# Reading a nanobody interface with AriR

The target is the Escherichia two-component-system connector protein AriR: MSMQSQGMNFEMNLYAYLNKYDSRLSEEKLAIDKAVRDLYLYNEHVDNKSIILKLLSFLSSADDIVEKDIIRNALEVVLIFTLDDI

The starting nanobody, our first parent sequence, is: QVQLVESGGGVVQPGRSLRLSCAASGFTSSNMAMGWYRQAPGKQRELVASISSSGSLTNYADSVKGRFTISRDNSKNTMYLQMNSLKPEDTAVYYCAKIDIDDDDSLILYWGQGTQVTVSS

Backbone model:
Amino acid sequence: MSMQSQGMNFEMNLYAYLNKYDSRLSEEKLAIDKAVRDLYLYNEHVDNKSIILKLLSFLSSADDIVEKDIIRNALEVVLIFTLDDI
Amino acid sequence: QVQLVESGGGVVQPGRSLRLSCAASGFTSSNMAMGWYRQAPGKQRELVASISSSGSLTNYADSVKGRFTISRDNSKNTMYLQMNSLKPEDTAVYYCAKIDIDDDDSLILYWGQGTQVTVSS
Repeated sequence: MSMQSQGMNFEMNLYAYLNKYDSRLSEEKLAIDKAVRDLYLYNEHVDNKSIILKLLSFLSSADDIVEKDIIRNALEVVLIFTLDDI
Repeated sequence: QVQLVESGGGVVQPGRSLRLSCAASGFTSSNMAMGWYRQAPGKQRELVASISSSGSLTNYADSVKGRFTISRDNSKNTMYLQMNSLKPEDTAVYYCAKIDIDDDDSLILYWGQGTQVTVSS
């Protein structure tokens, strides 16, 4: 129970942070949204670590340099908010 | 050779200020976020503050918000932590950390050696 409650609080806190910077981070937010949706699609738990791992997977499969830059920026946003999980 | 070197720690009285520096060198991959962590005796290491590669995005632990300011000067590859209104609870070894993504798209976390901050009467 407490792990899932903390996971929900994380998602709320992350998106509150993203909304503060929404106009500057719109592509990065979309990448994070895709990671979260992909986790839900496969019934995986959503937390800081799983989002980071999903974004690393997207980075590894991307071939386009602009797309890679967006994914790297998205990773940076998540990491800045969540470095205490490392 | 990758290196992170902290400086600026010391012994100060409560209410005083210190400024920590972390000089980074030897990184050849994409520039990524940096942060300050601290570890007090008998406690787990905790994040204090983090900063994006551009310096435009920052985050702080609740315990230091309003007292500490993280910044970076990318022309010098140096990150700073301005610590104002220091409390005895801030006593810890402070570590610089830097995240990098290598050519295999793997996340790597680098650590400095740590600098002691002691806040006491």

The site is largely helical, with hydrophobic target residues L56, L59, L79 and I80, charged R72 and E76, and a loop carrying L83, D84 and I86. Numbering is sequential along each chain and follows no antibody scheme. All structures and binding outcomes here are predictions, with no experimental measurements behind them.

## 1. N59F/I101V/D105W

Problem: In CDR2, N59 hydrogen-bonds to the backbone of target I80 and F81. In CDR3, I101 touches target L59, while D105 touches target L59 and S60 and salt-bridges K68 and R72. Does N59F/I101V/D105W sacrifice binding strength?

Solution: No, predicted strength improves, and this mutant becomes the parent sequence. F59 meets target I80 and F81, V101 has no steady contact, and W105 covers target L59 and S60. Hydrophobic burial may outweigh the lost polar bonds, although no single change can be credited.

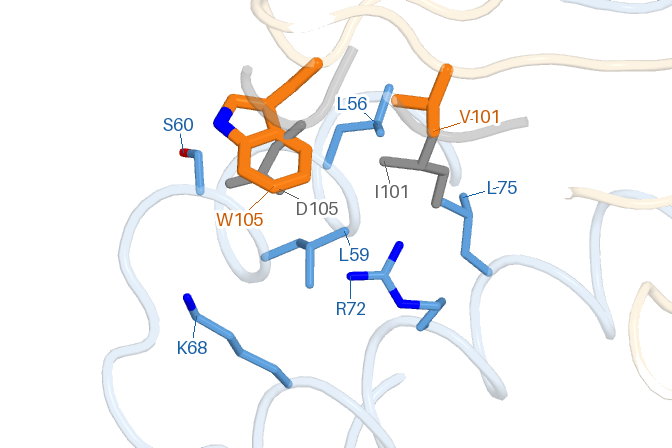
D105W and I101V near target L59, S60, K68 and R72, with old side chains gray, new ones orange and target residues blue. Only one of the repeated predictions is pictured each time, with dashes for its possible hydrogen bonds; some don't hold up in repeat predictions, and the text doesn't count them.

## 2. A33P/W105G

Problem: In CDR1, A33 hydrogen-bonds through its backbone to target E76; W105 covers target L59 and S60. Suppose we introduce A33P/W105G. What happens to binding?

Solution: It is predicted to weaken greatly. The pose shifts, P33 meets target E76, L79 and I80, and G105 makes little contact. Proline lacks the backbone NH and glycine lacks a side chain, so both probably contribute.

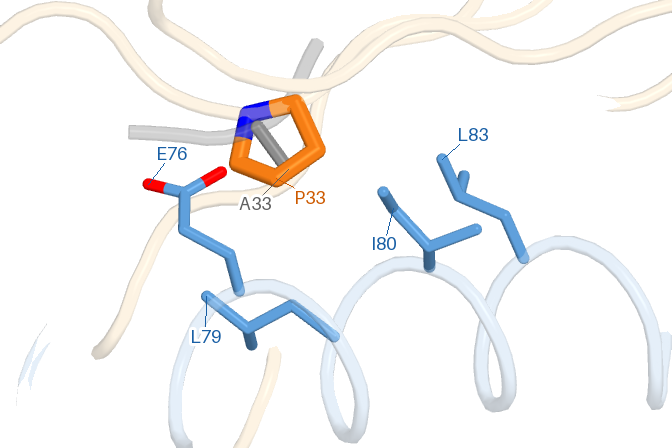
A33P beside target E76, L79 and I80.

## 3. S52I/L57I

Problem: In CDR2, S52 grazes target E76 and I80, and L57 rests against target L25. Does S52I/L57I compromise recognition?

Solution: Yes, predicted recognition suffers. I52 contacts target E76 and I57 keeps target L25, but framework Y37 loses its hydrogen bond to the target's L83 backbone. The branched replacements may seat the binder differently.

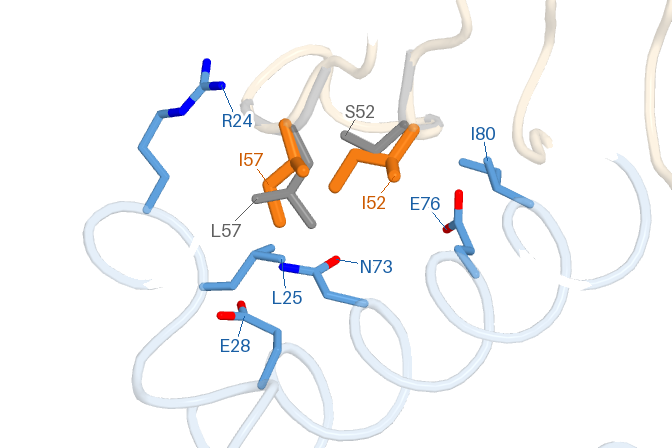
S52I and L57I near target L25 and E76, with the old binder laid onto the new pose.

## 4. M32H/A33H

Problem: CDR1 holds target E76 through M32's packing and A33's backbone hydrogen bond. What's the verdict on M32H/A33H?

Solution: Unfavourable, with much weaker predicted binding. No reliable pose emerges, so crowding by the two rings is only a guess.

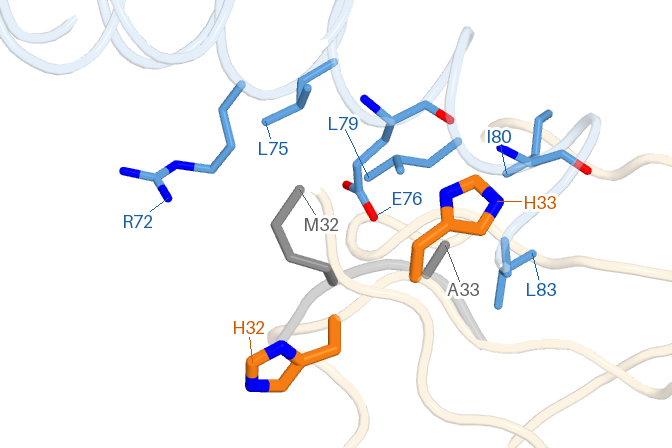
M32H and A33H laid onto the earlier pose, near target L75, E76 and L79.

## 5. V101I

Problem: V101 in CDR3 makes no steady target contact. What does V101I do to affinity?

Solution: It raises predicted affinity, and the restored isoleucine joins the parent sequence. I101 only brushes target L56 and L59. Its extra carbon may help cover them or support the loop, but such light contact explains little.

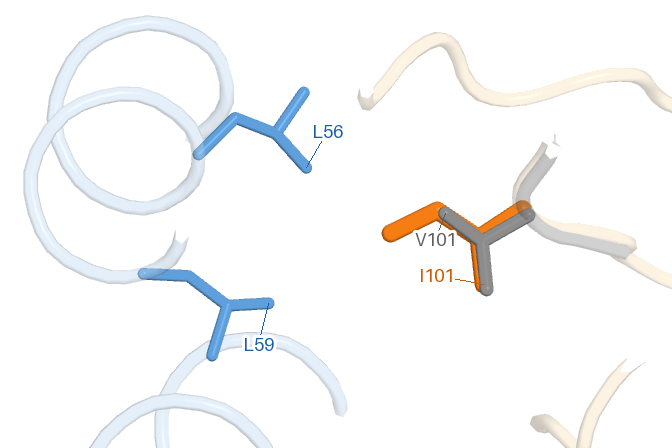
V101I beside target L56 and L59.

## 6. M32Y/F59N/W105D

Problem: M32 touches target E76, F59 target I80 and F81, and W105 target L59 and S60. How does M32Y/F59N/W105D compare with the parent sequence in affinity?

Solution: It is predicted to fall far short, with no dependable pose. Two changes restore starting residues, which casts suspicion on the bulky Y32 without isolating it.

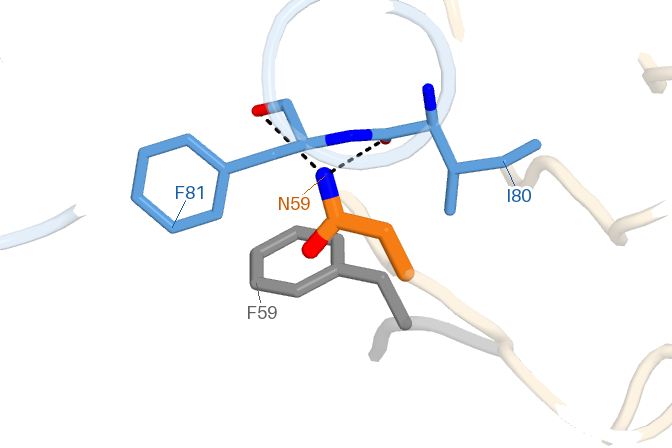
F59N beside target I80 and F81.

## 7. F59N/I108Y

Problem: F59 lies against target I80 and F81, while I108 in CDR3 grazes target I86. Does F59N/I108Y sacrifice binding strength?

Solution: No, computed strength improves, and both changes are carried forward. N59 keeps both contacts and regains a hydrogen bond to the target's I80 backbone; Y108 still only grazes target I86. The bond plausibly helps, but the two effects cannot be separated.

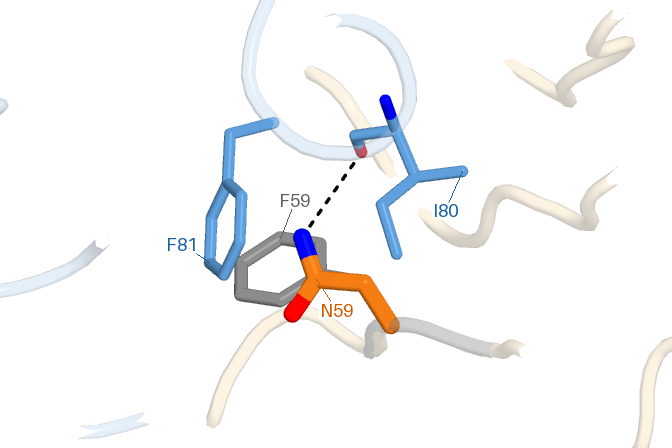
F59N with target I80 and F81.

## 8. N31W/S53Y/L107V

Problem: N31's backbone in CDR1 bonds to target R72, and S53 in CDR2 bonds to target E76 through backbone and side chain. L107 in CDR3 contacts target L56, L75 and L79. Suppose we introduce N31W/S53Y/L107V. What happens to binding?

Solution: It is expected to weaken sharply. W31 loses the bond, Y53 keeps only its backbone bond, and V107 leaves the leucines for target I86. Polar and hydrophobic losses probably combine.

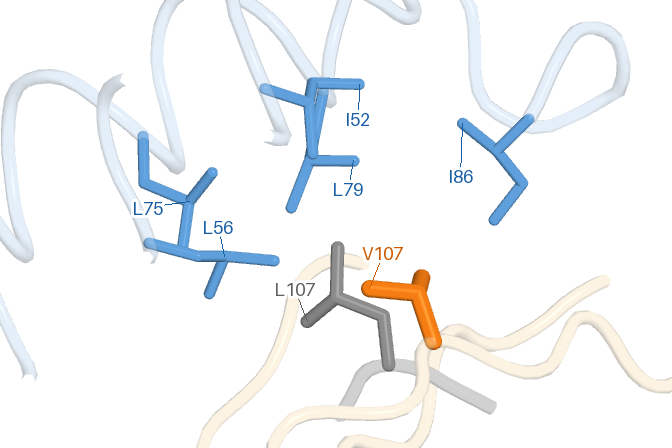
L107V among target L56, L75, L79 and I86.

## 9. S50T

Problem: S50 in CDR2 touches target I80 and hydrogen-bonds to its backbone. Does S50T compromise recognition?

Solution: Yes, modelled recognition declines. T50 keeps both interactions and adds target L83, so the contacts don't explain the loss. Perhaps the added methyl fits awkwardly.

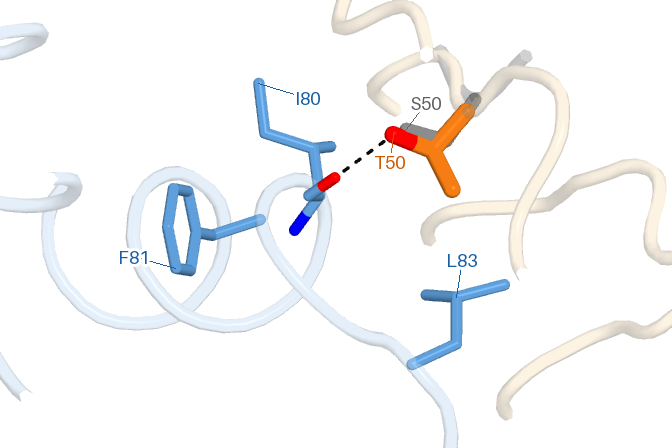
S50T beside target I80, F81 and L83.

## 10. N59R/A97V/L109Y

Problem: N59 bonds to the target's I80 backbone. In CDR3, A97 skims target L83, and L109 contacts target L83, D84 and I86. What's the verdict on N59R/A97V/L109Y?

Solution: Unfavourable: predicted binding is far weaker. R59 retains only target F81, V97 meets target L83, and Y109 trades target I86 for D85 and a bond to D84's backbone. These gains apparently cannot replace the lost isoleucine contacts.

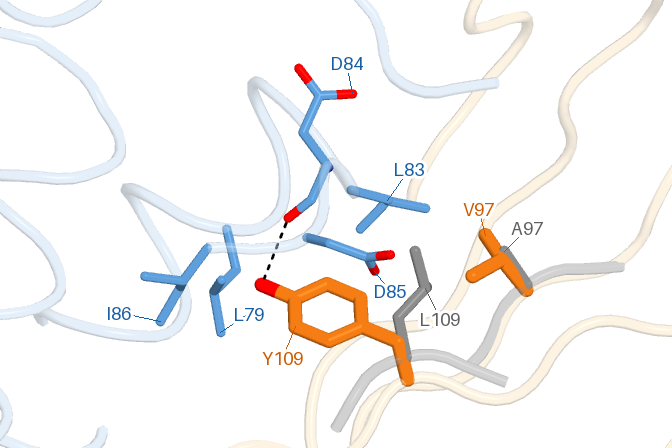
L109Y and A97V near target L83, D84, D85 and I86.

## 11. M32Y/I99V/W105G

Problem: M32 contacts target L75 and E76, I99 in CDR3 target L83 and I86, and W105 target L59 and S60. What does M32Y/I99V/W105G do to affinity?

Solution: It lowers predicted affinity drastically and leaves the pose uncertain. A ring at binder position 32 again accompanies this result, though the smaller CDR3 side chains may also matter.

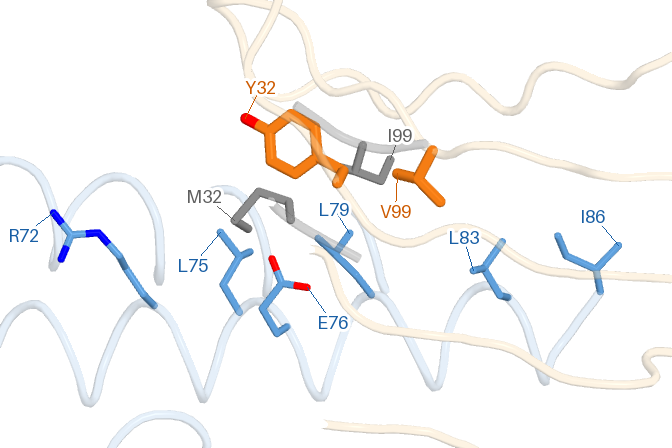
M32Y and I99V near target L75, E76, L83 and I86.

## 12. N31D

Problem: N31 bonds through its backbone to target R72. How does N31D compare with the parent sequence in affinity?

Solution: It falls short in the prediction. D31 keeps that bond, but binder A33 and S53 lose their backbone bonds to target E76. Added negative charge may disfavour this acidic neighbourhood.

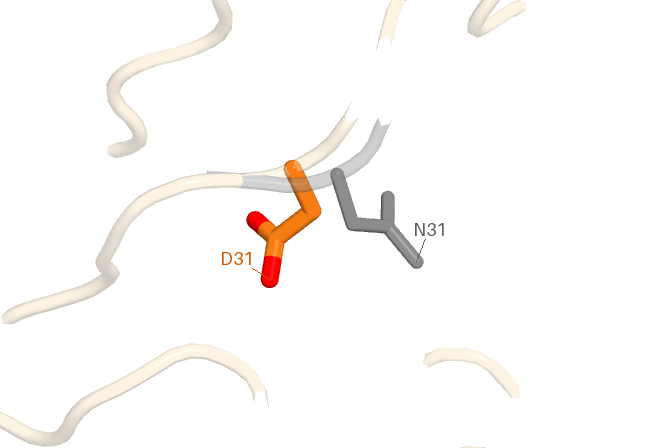
N31D, with no target residue near enough to draw.

## 13. S30T/I99L/W105S

Problem: S30 in CDR1 brushes target R72, I99 contacts target L83 and I86, and W105 covers target L59 and S60. Does S30T/I99L/W105S sacrifice binding strength?

Solution: Yes, predicted strength drops steeply. T30 engages target R72, L99 exchanges target I86 for L79, and S105 loses target L59. Binder Y37 also loses its bonds to target D84, so several losses likely add up.

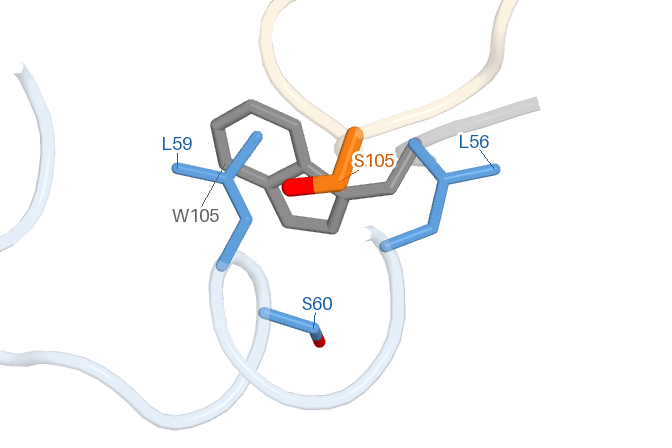
W105S near target L56, L59 and S60.

## 14. S56Y/L107T

Problem: S56 in CDR2 bonds through its backbone to target R24; L107 contacts target L56, L75 and L79. Suppose we introduce S56Y/L107T. What happens to binding?

Solution: It is predicted to weaken severely. Y56 touches target Y21 and bonds to R24, but T107 keeps only target L56. Small, polar threonine probably suits the leucine patch poorly.

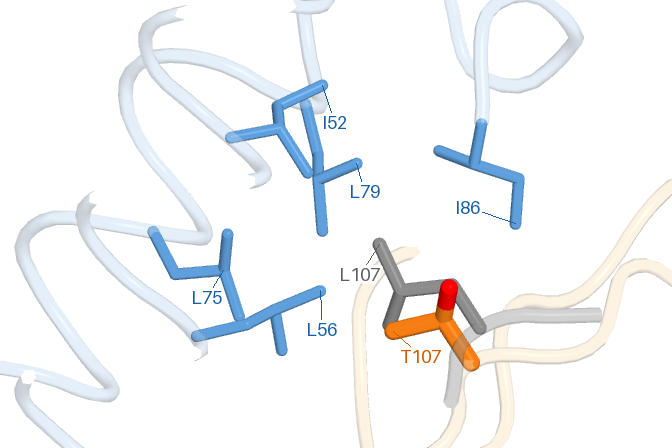
L107T among target L56, L75 and L79.

## 15. W105G

Problem: W105 lies across target L59 and S60. Does W105G compromise recognition?

Solution: Yes, predicted recognition weakens. G105 merely skims target L56, suggesting that the ring supplies useful packing. Mutant 11 fares much worse against this same parent sequence, which implicates its other changes too.

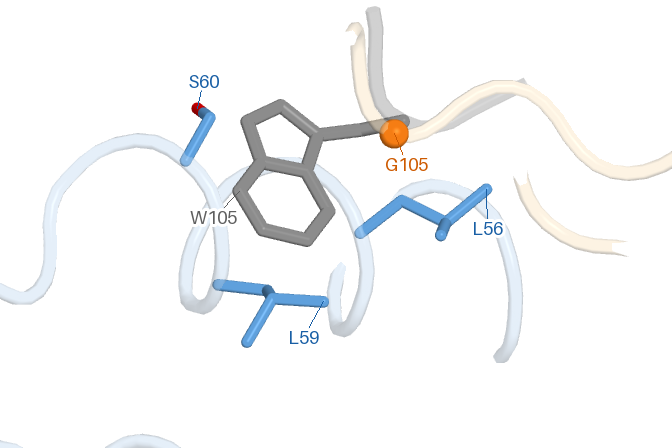
W105G near target L56, L59 and S60.

## 16. S52R/S56E/W105M

Problem: S52 touches target E76, S56's backbone bonds to target R24, and W105 covers target L59 and S60. What's the verdict on S52R/S56E/W105M?

Solution: Strongly unfavourable for computed binding. R52 bonds to target N73 and salt-bridges E76, but E56 loses its bond and M105 keeps only target L59. The salt bridge seemingly cannot compensate.

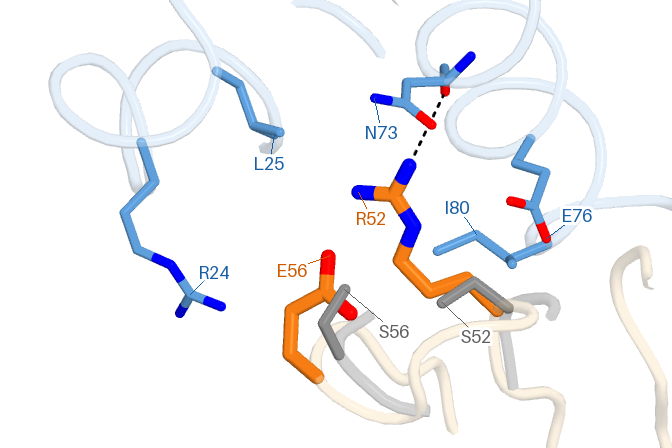
S52R and S56E near target R24, N73 and E76.

## 17. L57I

Problem: L57 rests against target L25 and V77. What does L57I do to affinity?

Solution: It lowers predicted affinity greatly. I57 keeps target L25 but swaps V77 for Y17 and I80, and binder S56 loses its bond to target R24. Branching nearer the backbone may displace CDR2, consistent with mutant 3.

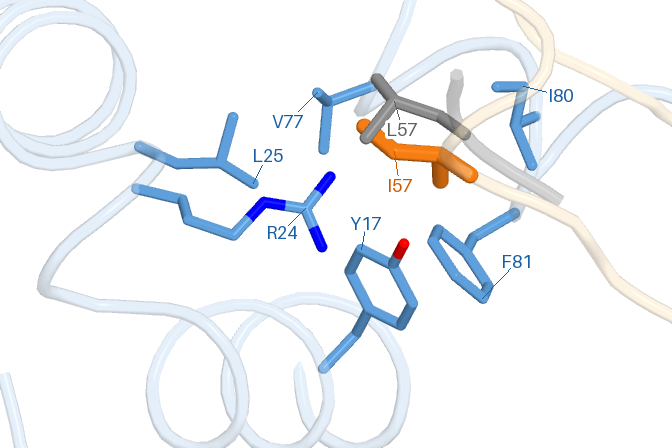
L57I among target Y17, L25, V77 and I80.

## What AriR wants from a binder

The best design is mutant 7: QVQLVESGGGVVQPGRSLRLSCAASGFTSSNMAMGWYRQAPGKQRELVASISSSGSLTNYADSVKGRFTISRDNSKNTMYLQMNSLKPEDTAVYYCAKIDIDDDWSLYLYWGQGTQVTVSS

It differs from the start only by D105W/I108Y, yet is predicted to bind far better, with a confidently modelled interface.

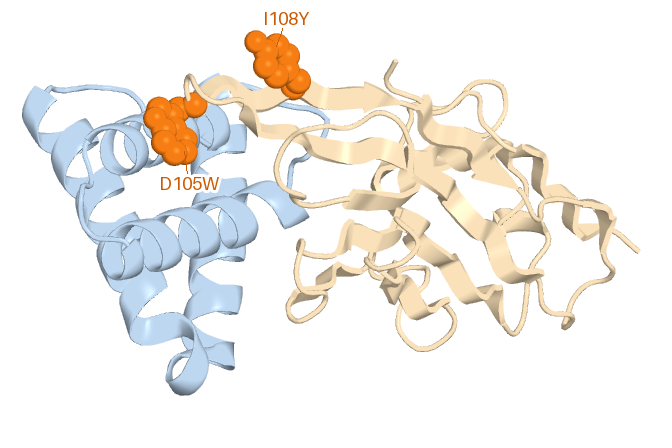
The final complex, with the target pale blue, the binder pale orange and side chains changed from the start as orange spheres.

The predictions favour substantial hydrophobic side chains in CDR3: W105 on target L59 and S60, L107 on target L56, L75 and L79, and I99 and L109 on target L83 and I86. Isoleucine beats valine at binder position 101, while Y108's own contribution remains unresolved.

Elsewhere they favour compact hydrogen-bonding residues: A33, through its backbone, and S53 at target E76, and S50 and N59 at the target's I80 backbone. M32 and L57 supply neighbouring packing. Framework Y37, R45 and W111 hold target D84, although no mutant varies them.

They disfavour rings at binder position 32, aspartate at 31, threonine at 50, isoleucine at 57 and smaller residues at 105 or 107, though the evidence for 32 and 107 comes only from combined changes. Across these mutants, new contacts seldom make up for disturbing established ones.